# Mutating a minibinder against a Methanobacterium DUF3892 protein

The target is a DUF3892 domain-containing protein from Methanobacterium.

Target sequence: MEIDRINYWISEVCIKDGHIHSVRLYRDSELAYGLDQTWTVQQVIDTINKGYNINTIVNVKGRWVSGARVKIMTIGGTSYITTERDESAPDNLENLPKF

Starting binder sequence: QRPDITVQGFGDDNGIAMIMVRIGDQSMLIFGRPDPDSDDDDRFVLTDANGNKRTFTRANESEAMALAREIAEEVAAQ

Backbone model:
Amino acid sequence: MEIDRINYWISEVCIKDGHIHSVRLYRDSELAYGLDQTWTVQQVIDTINKGYNINTIVNVKGRWVSGARVKIMTIGGTSYITTERDESAPDNLENLPKF
Amino acid sequence: QRPDITVQGFGDDNGIAMIMVRIGDQSMLIFGRPDPDSDDDDRFVLTDANGNKRTFTRANESEAMALAREIAEEVAAQ
Repeated sequence: MEIDRINYWISEVCIKDGHIHSVRLYRDSELAYGLDQTWTVQQVIDTINKGYNINTIVNVKGRWVSGARVKIMTIGGTSYITTERDESAPDNLENLPKF
Repeated sequence: QRPDITVQGFGDDNGIAMIMVRIGDQSMLIFGRPDPDSDDDDRFVLTDANGNKRTFTRANESEAMALAREIAEEVAAQ
């Protein structure tokens, strides 16, 4: 099991009506690079459900470092994406730069 | 050679080297992983846009950034 390989990295979020609507992310493939893409929350959910690992990525004092693991949370039959860090942590989805 | 290509930073965490590069209005994230053929934890390997394996070291940031610019130029030429 490749438990430490991160397949996608989320750098920014787009908020609409108080909720994350879409994300900017990069695919980490065997080619060692990815151009930014814009995905909806549902596309992120579908990808996690296929078994892919997605983390946030953050810039800390000019350096790009791995952030928090993105997970699916289901409330009342509706699925959302979240990170399980302190609410104020800069690597939480809600605290990422907005686009 | 492209004036709209800017290497925006280098970082490493959890055994992954990450280089963010801007290409015009887009960004590209380049990833390096520990070289499996080296006992030196300061060496990274990646596969460029042509499928060729490339290496660089954490101690030589200019080497890593020059490689990242090369890859970005190759991608932008598409």

All structures and changes in binding described here are computed, and none has been checked by experiment.

## Mutant 1

If only gains in predicted binding count, does the binder's Met20Leu/Ile23Glu/Phe31Tyr qualify?

Result: It doesn't; predicted binding falls sharply. On binder strand 3, Tyr31 hydrogen-bonds to the backbone of target Arg27 but loses phenylalanine's packing against target Trp9, a possible cost. On strand 2, Leu20 keeps methionine's partners and Glu23 makes no lasting contact. The starting design remains the parent, the best so far, until a mutant beats it.

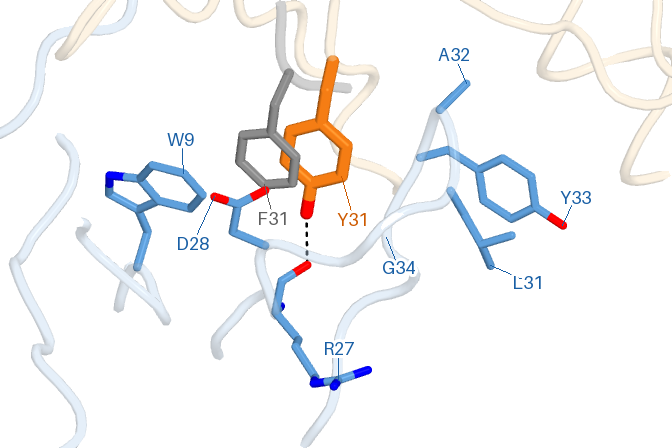
Phe31Tyr near target Trp9, Arg27 and Tyr33, with the old side chain gray, the new one orange and target residues blue. The close-ups each come from a single predicted structure, whose polar contacts are dashed; only those that persist from model to model count as bonds in the text.

## Mutant 2

What does Gly11Ala/Met18Asp/Leu29Ala do to the modelled strength of the complex?

Result: It weakens it greatly, leaving no reliable binding arrangement. In the parent, Met18 (strand 2) and Leu29 (strand 3) both lie against target Trp9 and Ile57, while Gly11 is peripheral. Charging one hydrophobic side chain and truncating the other probably undermines this patch.

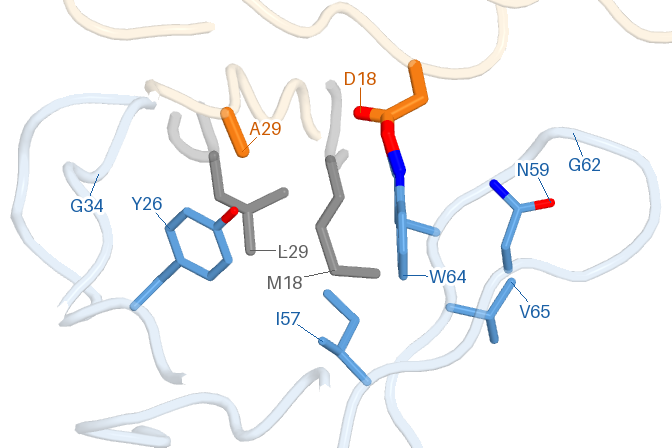
Leu29Ala and Met18Asp with target Tyr26, Ile57 and Val65.

## Mutant 3

Does Gln8Asp/Met18Phe strengthen the binder's predicted hold on the target?

Result: Yes, it does, and this mutant becomes the parent. Phe18 keeps methionine's contacts with target Trp9 and Ile57 and trades Val65 for Trp64. An aromatic ring plausibly suits these tryptophans, although Asp8, which only grazes the target from strand 1, may contribute.

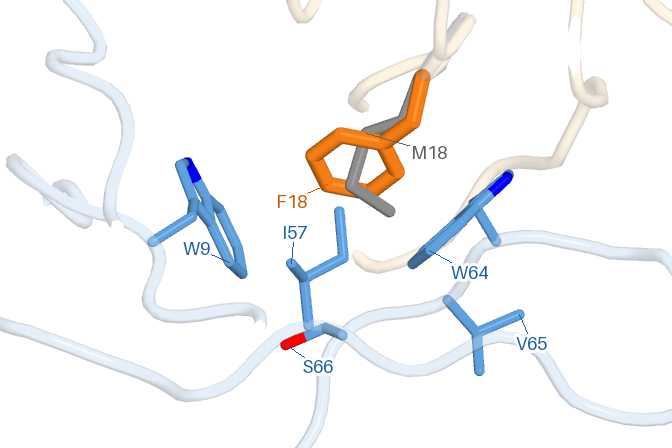
Met18Phe among target Trp9, Ile57, Trp64 and Val65.

## Mutant 4

Does Leu29Arg/Ile71Val make the cut for better predicted binding?

Result: It doesn't; predicted binding drops steeply, and the binder's placement becomes uncertain. Leu29 sits among target Trp9, Tyr26 and Ile57, a hydrophobic setting likely to resist arginine's charge. The parent's Ile71, on the helix, only brushes target Tyr33.

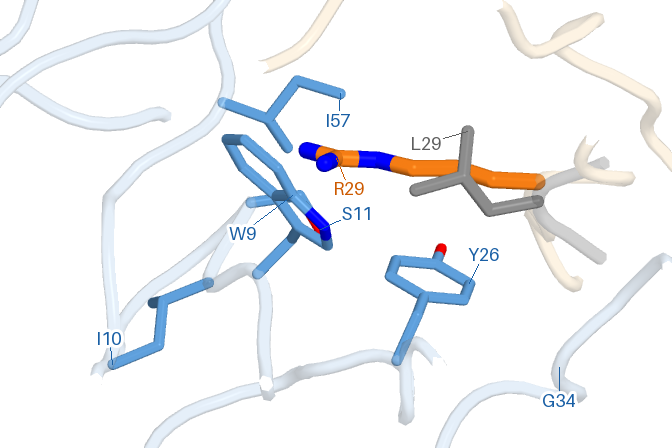
Leu29Arg, overlaid on the parent's pose, near target Trp9, Tyr26 and Ile57.

## Mutant 5

How does Phe10Tyr/Thr47Ile affect the computed strength of the complex?

Result: It strengthens it, and both substitutions carry forward. The contacts offer little explanation. On strand 1, Tyr10 skims target Gly62, Arg63 and Trp64 as phenylalanine did, while Ile47 on strand 4 adds only a faint touch of target Tyr33.

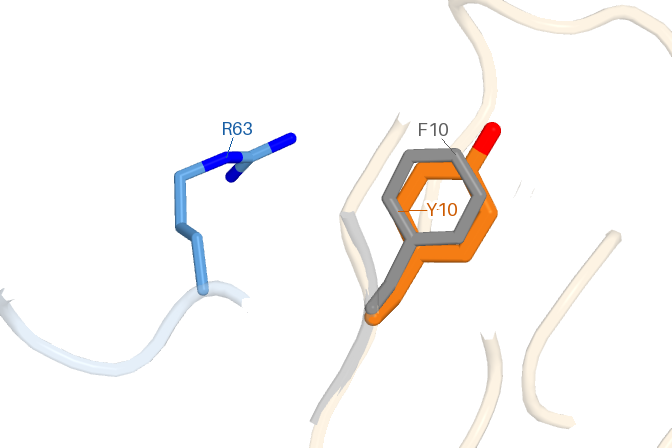
Phe10Tyr beside target Arg63.

## Mutant 6

Is Ser27Glu/Phe31Gln predicted to tighten the binder's grip?

Result: No, predicted binding gets much weaker. Glu27, on strand 3, keeps its backbone bonds to target Asp36 but brings negative charge close to target Glu12. Gln31 still meets target Trp9 and adds hydrogen bonds, yet gives up packing on target Asp28 and Tyr33. Both repulsion and lost packing may matter.

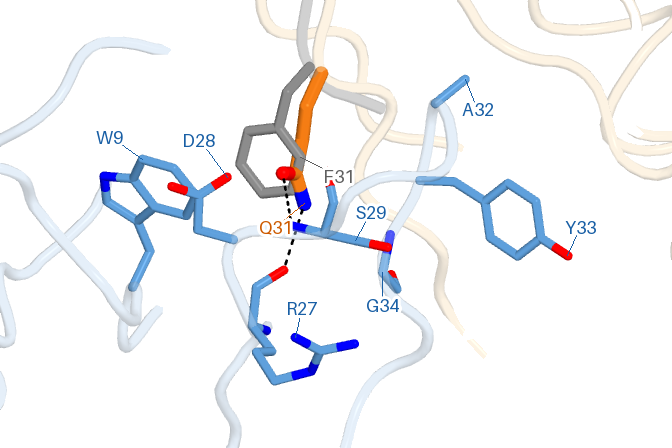
Phe31Gln with target Trp9, Arg27, Ser29 and Tyr33.

## Mutant 7

Does Gln26Arg/Ala59Asp qualify as a predicted improvement?

Result: It doesn't; predicted binding is essentially flat, so the parent stays. On strand 3, Arg26 exchanges glutamine's packing against target Leu35 for a salt bridge and a hydrogen bond with target Asp36. Loop position 59 has no stable target contact either way. A new salt bridge need not pay off, perhaps because both charges must shed water.

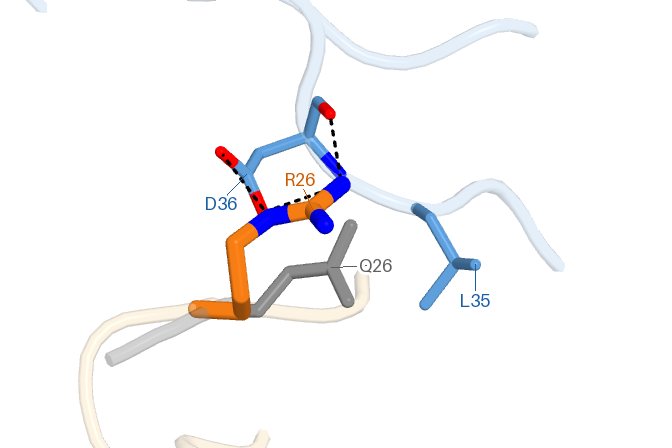
Gln26Arg beside target Leu35 and Asp36.

## Mutant 8

What does Asp12Ala/Gln26Arg/Ile30His do to the predicted strength of the complex?

Result: It strengthens it, making this the parent. Arg26 again pairs with target Asp36. His30, on strand 3, rests against target Tyr33, which isoleucine scarcely reached, while Ala12 stays marginal on strand 1. Since Arg26 brought no net gain alongside Ala59Asp, its new companions may matter, but neither is tested alone.

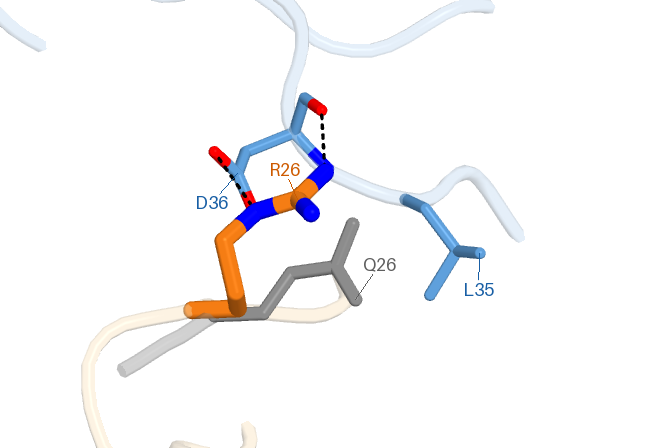
Gln26Arg with target Leu35 and Asp36.

## Mutant 9

Does Ile16His/Phe31Ile/Ile47Thr strengthen the modelled hold on the target?

Result: No, modelled binding is far weaker. Ile31 keeps its backbone bond to target Ala32 but loses the ring's packing on target Trp9, Arg27 and Tyr33. Thr47 loosens the contact that Ile47 now makes with target Leu31 and Ala32, and His16 loses a faint touch of target Trp9. Reduced packing is the likely cause.

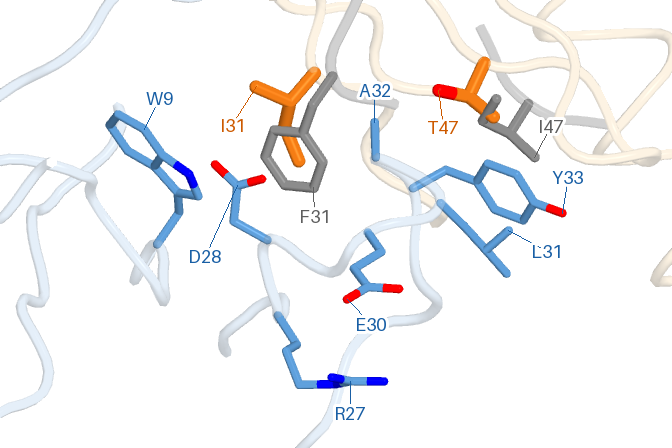
Phe31Ile and Ile47Thr around target Trp9, Leu31, Ala32 and Tyr33.

## Mutant 10

With better predicted binding as the bar, does Ser27Ala/Leu46Ile clear it?

Result: It doesn't; predicted binding plunges, and no dependable complex emerges. The parent's Ser27 hydrogen-bonds to target Tyr26, and alanine lacks the necessary hydroxyl. Leu46 hardly meets the target, but a β-branched replacement could disturb the binder's own strand 4.

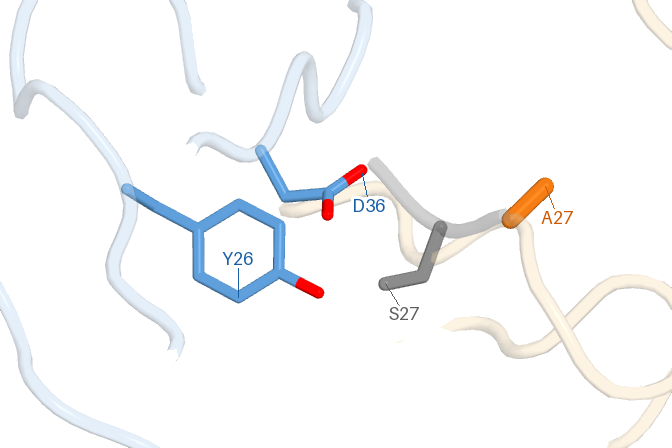
Ser27Ala next to target Tyr26 and Asp36.

## Mutant 11

What happens to the modelled complex with Tyr10Ile/Asn14Ser/Leu29Val?

Result: It weakens greatly and has no convincing geometry. Tyr10 and the loop residue Asn14 are peripheral in the parent, whereas Leu29 presses on target Tyr26 and Ile57. The shorter valine may underfill that space, though the other substitutions could share the blame.

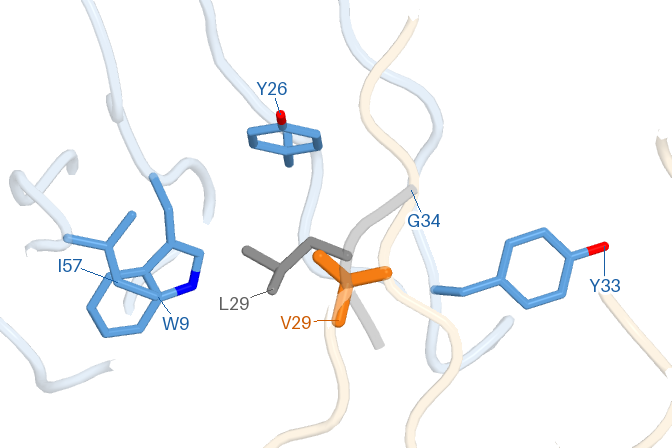
Leu29Val, superimposed on the parent's pose, near target Tyr26 and Ile57.

## Mutant 12

Does Tyr10Phe/Arg26Asn improve the binder's expected grip?

Result: No, expected binding is much weaker, with no trustworthy placement. Neutral asparagine cannot keep Arg26's salt bridge to target Asp36. However, earlier parents dock with Phe10 and a neutral Gln26, so the contacts do not explain a loss this large.

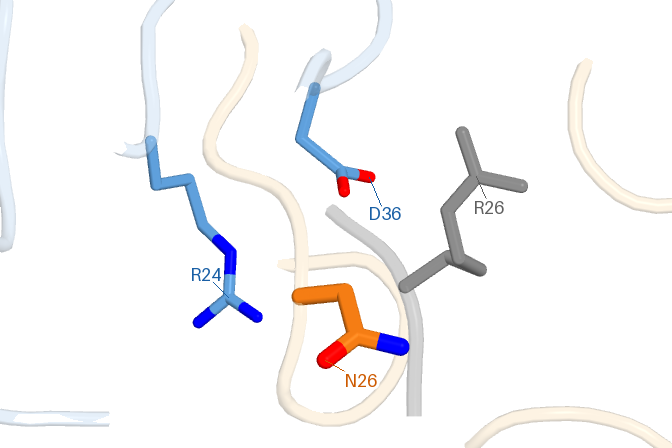
Arg26Asn, laid onto the parent's pose, near target Arg24 and Asp36.

## Mutant 13

Does Phe31Trp/Leu46Lys/Ile47Lys earn a place by improving predicted binding?

Result: It doesn't; predicted binding goes down sharply. Trp31 retains phenylalanine's partners and adds a hydrogen bond to target Asp28. However, Lys47 stops packing on target Ala32, and binder Asp13 loses its contacts with target Val65 and Ser66. The larger ring may shift the binder, or the adjacent lysines may unsettle strand 4.

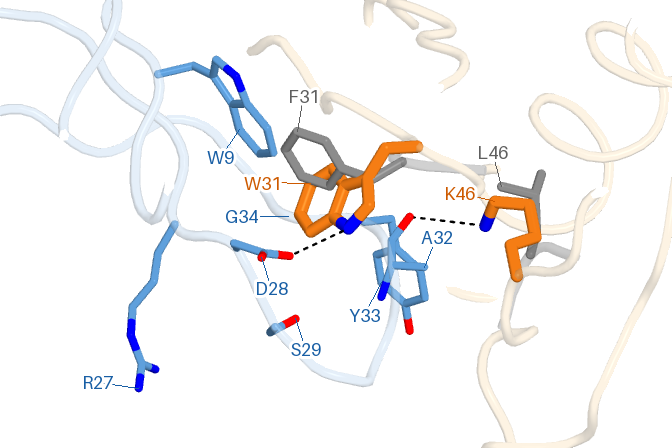
Phe31Trp and Leu46Lys with target Trp9, Asp28, Ala32 and Tyr33.

## Mutant 14

What does Asp8Ser/Phe31Leu do to the computed strength of the complex?

Result: It weakens it severely. Like isoleucine, Leu31 still touches target Asp28 but no longer packs on target Trp9, Arg27 or Tyr33, suggesting that hydrophobicity alone is insufficient here. Ser8 also lacks the backbone hydrogen bond that Asp8 now makes to target Trp64.

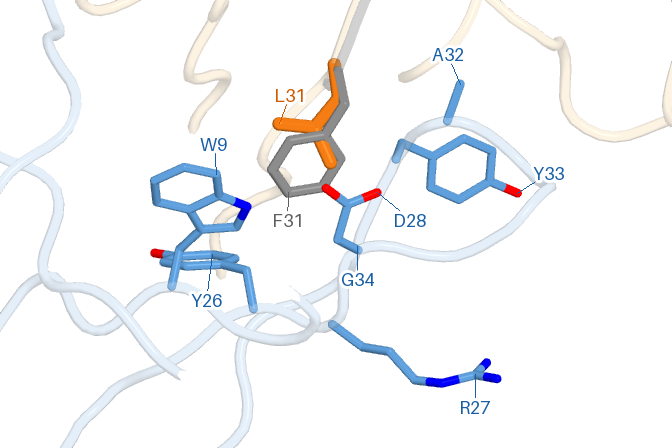
Phe31Leu among target Trp9, Arg27, Asp28 and Tyr33.

## Mutant 15

Is Arg33Met/Ala49Leu expected to strengthen the binder's hold?

Result: No, predicted binding gets far weaker. Binder Arg33, on strand 3, forms a salt bridge with target Asp28 despite lying near the positive target Arg5; methionine makes no lasting contact. Leu49 adds packing from a loop onto target Tyr33, apparently without compensating.

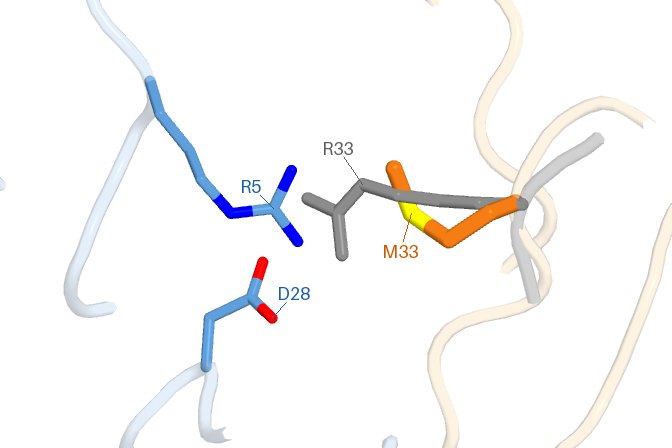
Arg33Met near target Arg5 and Asp28.

## Mutant 16

Does Leu29Val/Asp48Glu qualify on predicted binding?

Result: It doesn't; predicted binding goes down, though less drastically than in mutant 11. Val29 keeps its packing on target Tyr26 and its backbone bond to target Gly34 but loses Ile57, consistent with being too short. Glu48 remains marginal on strand 4, while binder Asp8 and Asp13 lose their hydrogen bonds to the target.

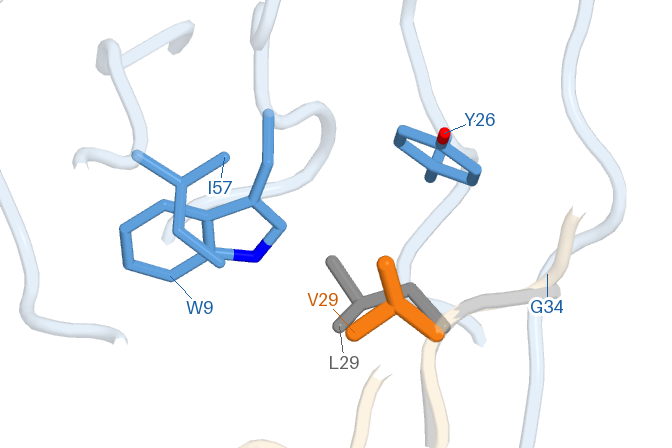
Leu29Val with target Tyr26, Gly34 and Ile57.

## Mutant 17

How does Tyr10Glu/Met20Leu change the modelled strength of the complex?

Result: It weakens it greatly, for reasons the contacts leave unclear. Glu10 stays peripheral, and Leu20 packs on target Tyr26 and Trp64 just as methionine does. Met20Leu also appears in mutant 1, hinting that a flexible, unbranched chain fits better, but it is never tested alone.

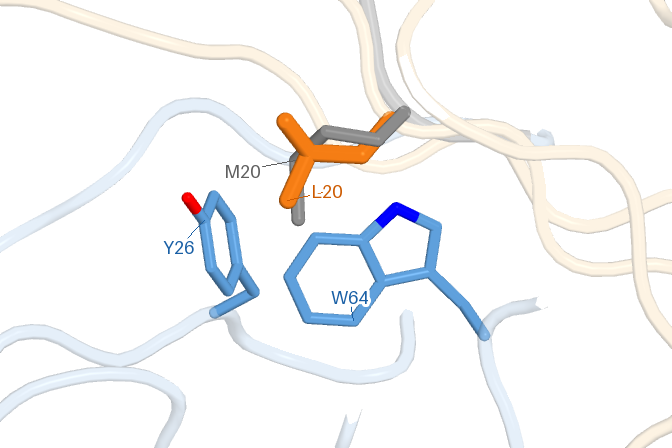
Met20Leu with target Tyr26 and Trp64.

## The resulting design

The best design is mutant 8, predicted to bind far better than the start. It carries Gln8Asp/Phe10Tyr/Asp12Ala/Met18Phe/Gln26Arg/Ile30His/Thr47Ile.

Final binder sequence: QRPDITVDGYGADNGIAFIMVRIGDRSMLHFGRPDPDSDDDDRFVLIDANGNKRTFTRANESEAMALAREIAEEVAAQ

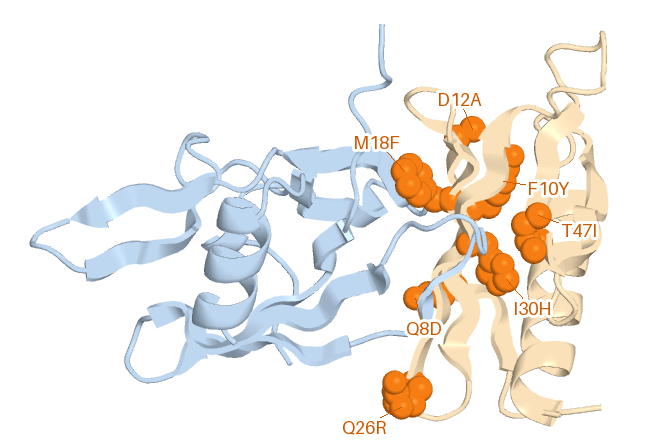
The final complex, with the target pale blue, the binder pale orange and side chains that differ from the start as orange spheres.

## What this target wants

The predictions favor a binder whose strand 3 pairs with the target's backbone, with binder positions 27, 29 and 31 bonding to target Asp36, Gly34 and Ala32. Around this pairing they favor hydrophobic side chains of particular shapes. Binder Phe18, Met20 and Leu29 cover target Trp9, Tyr26, Ile57 and Trp64, while binder Phe31 spans target Trp9, Arg27 and Tyr33. Binder Met28, His30, Ile71 and Val75 also surround target Tyr33, and Ile47 meets target Leu31 and Ala32.

Among polar residues, the models favor binder Ser27 for its bond to target Tyr26, and arginines at 26 and 33 opposite target Asp36 and Asp28.

They disfavor charge at binder positions 18 and 29, shorter side chains at 29, leucine at 20, alanine or glutamate at 27, and every tested replacement of Phe31. Because substitutions always come in groups, each of these preferences is an inference.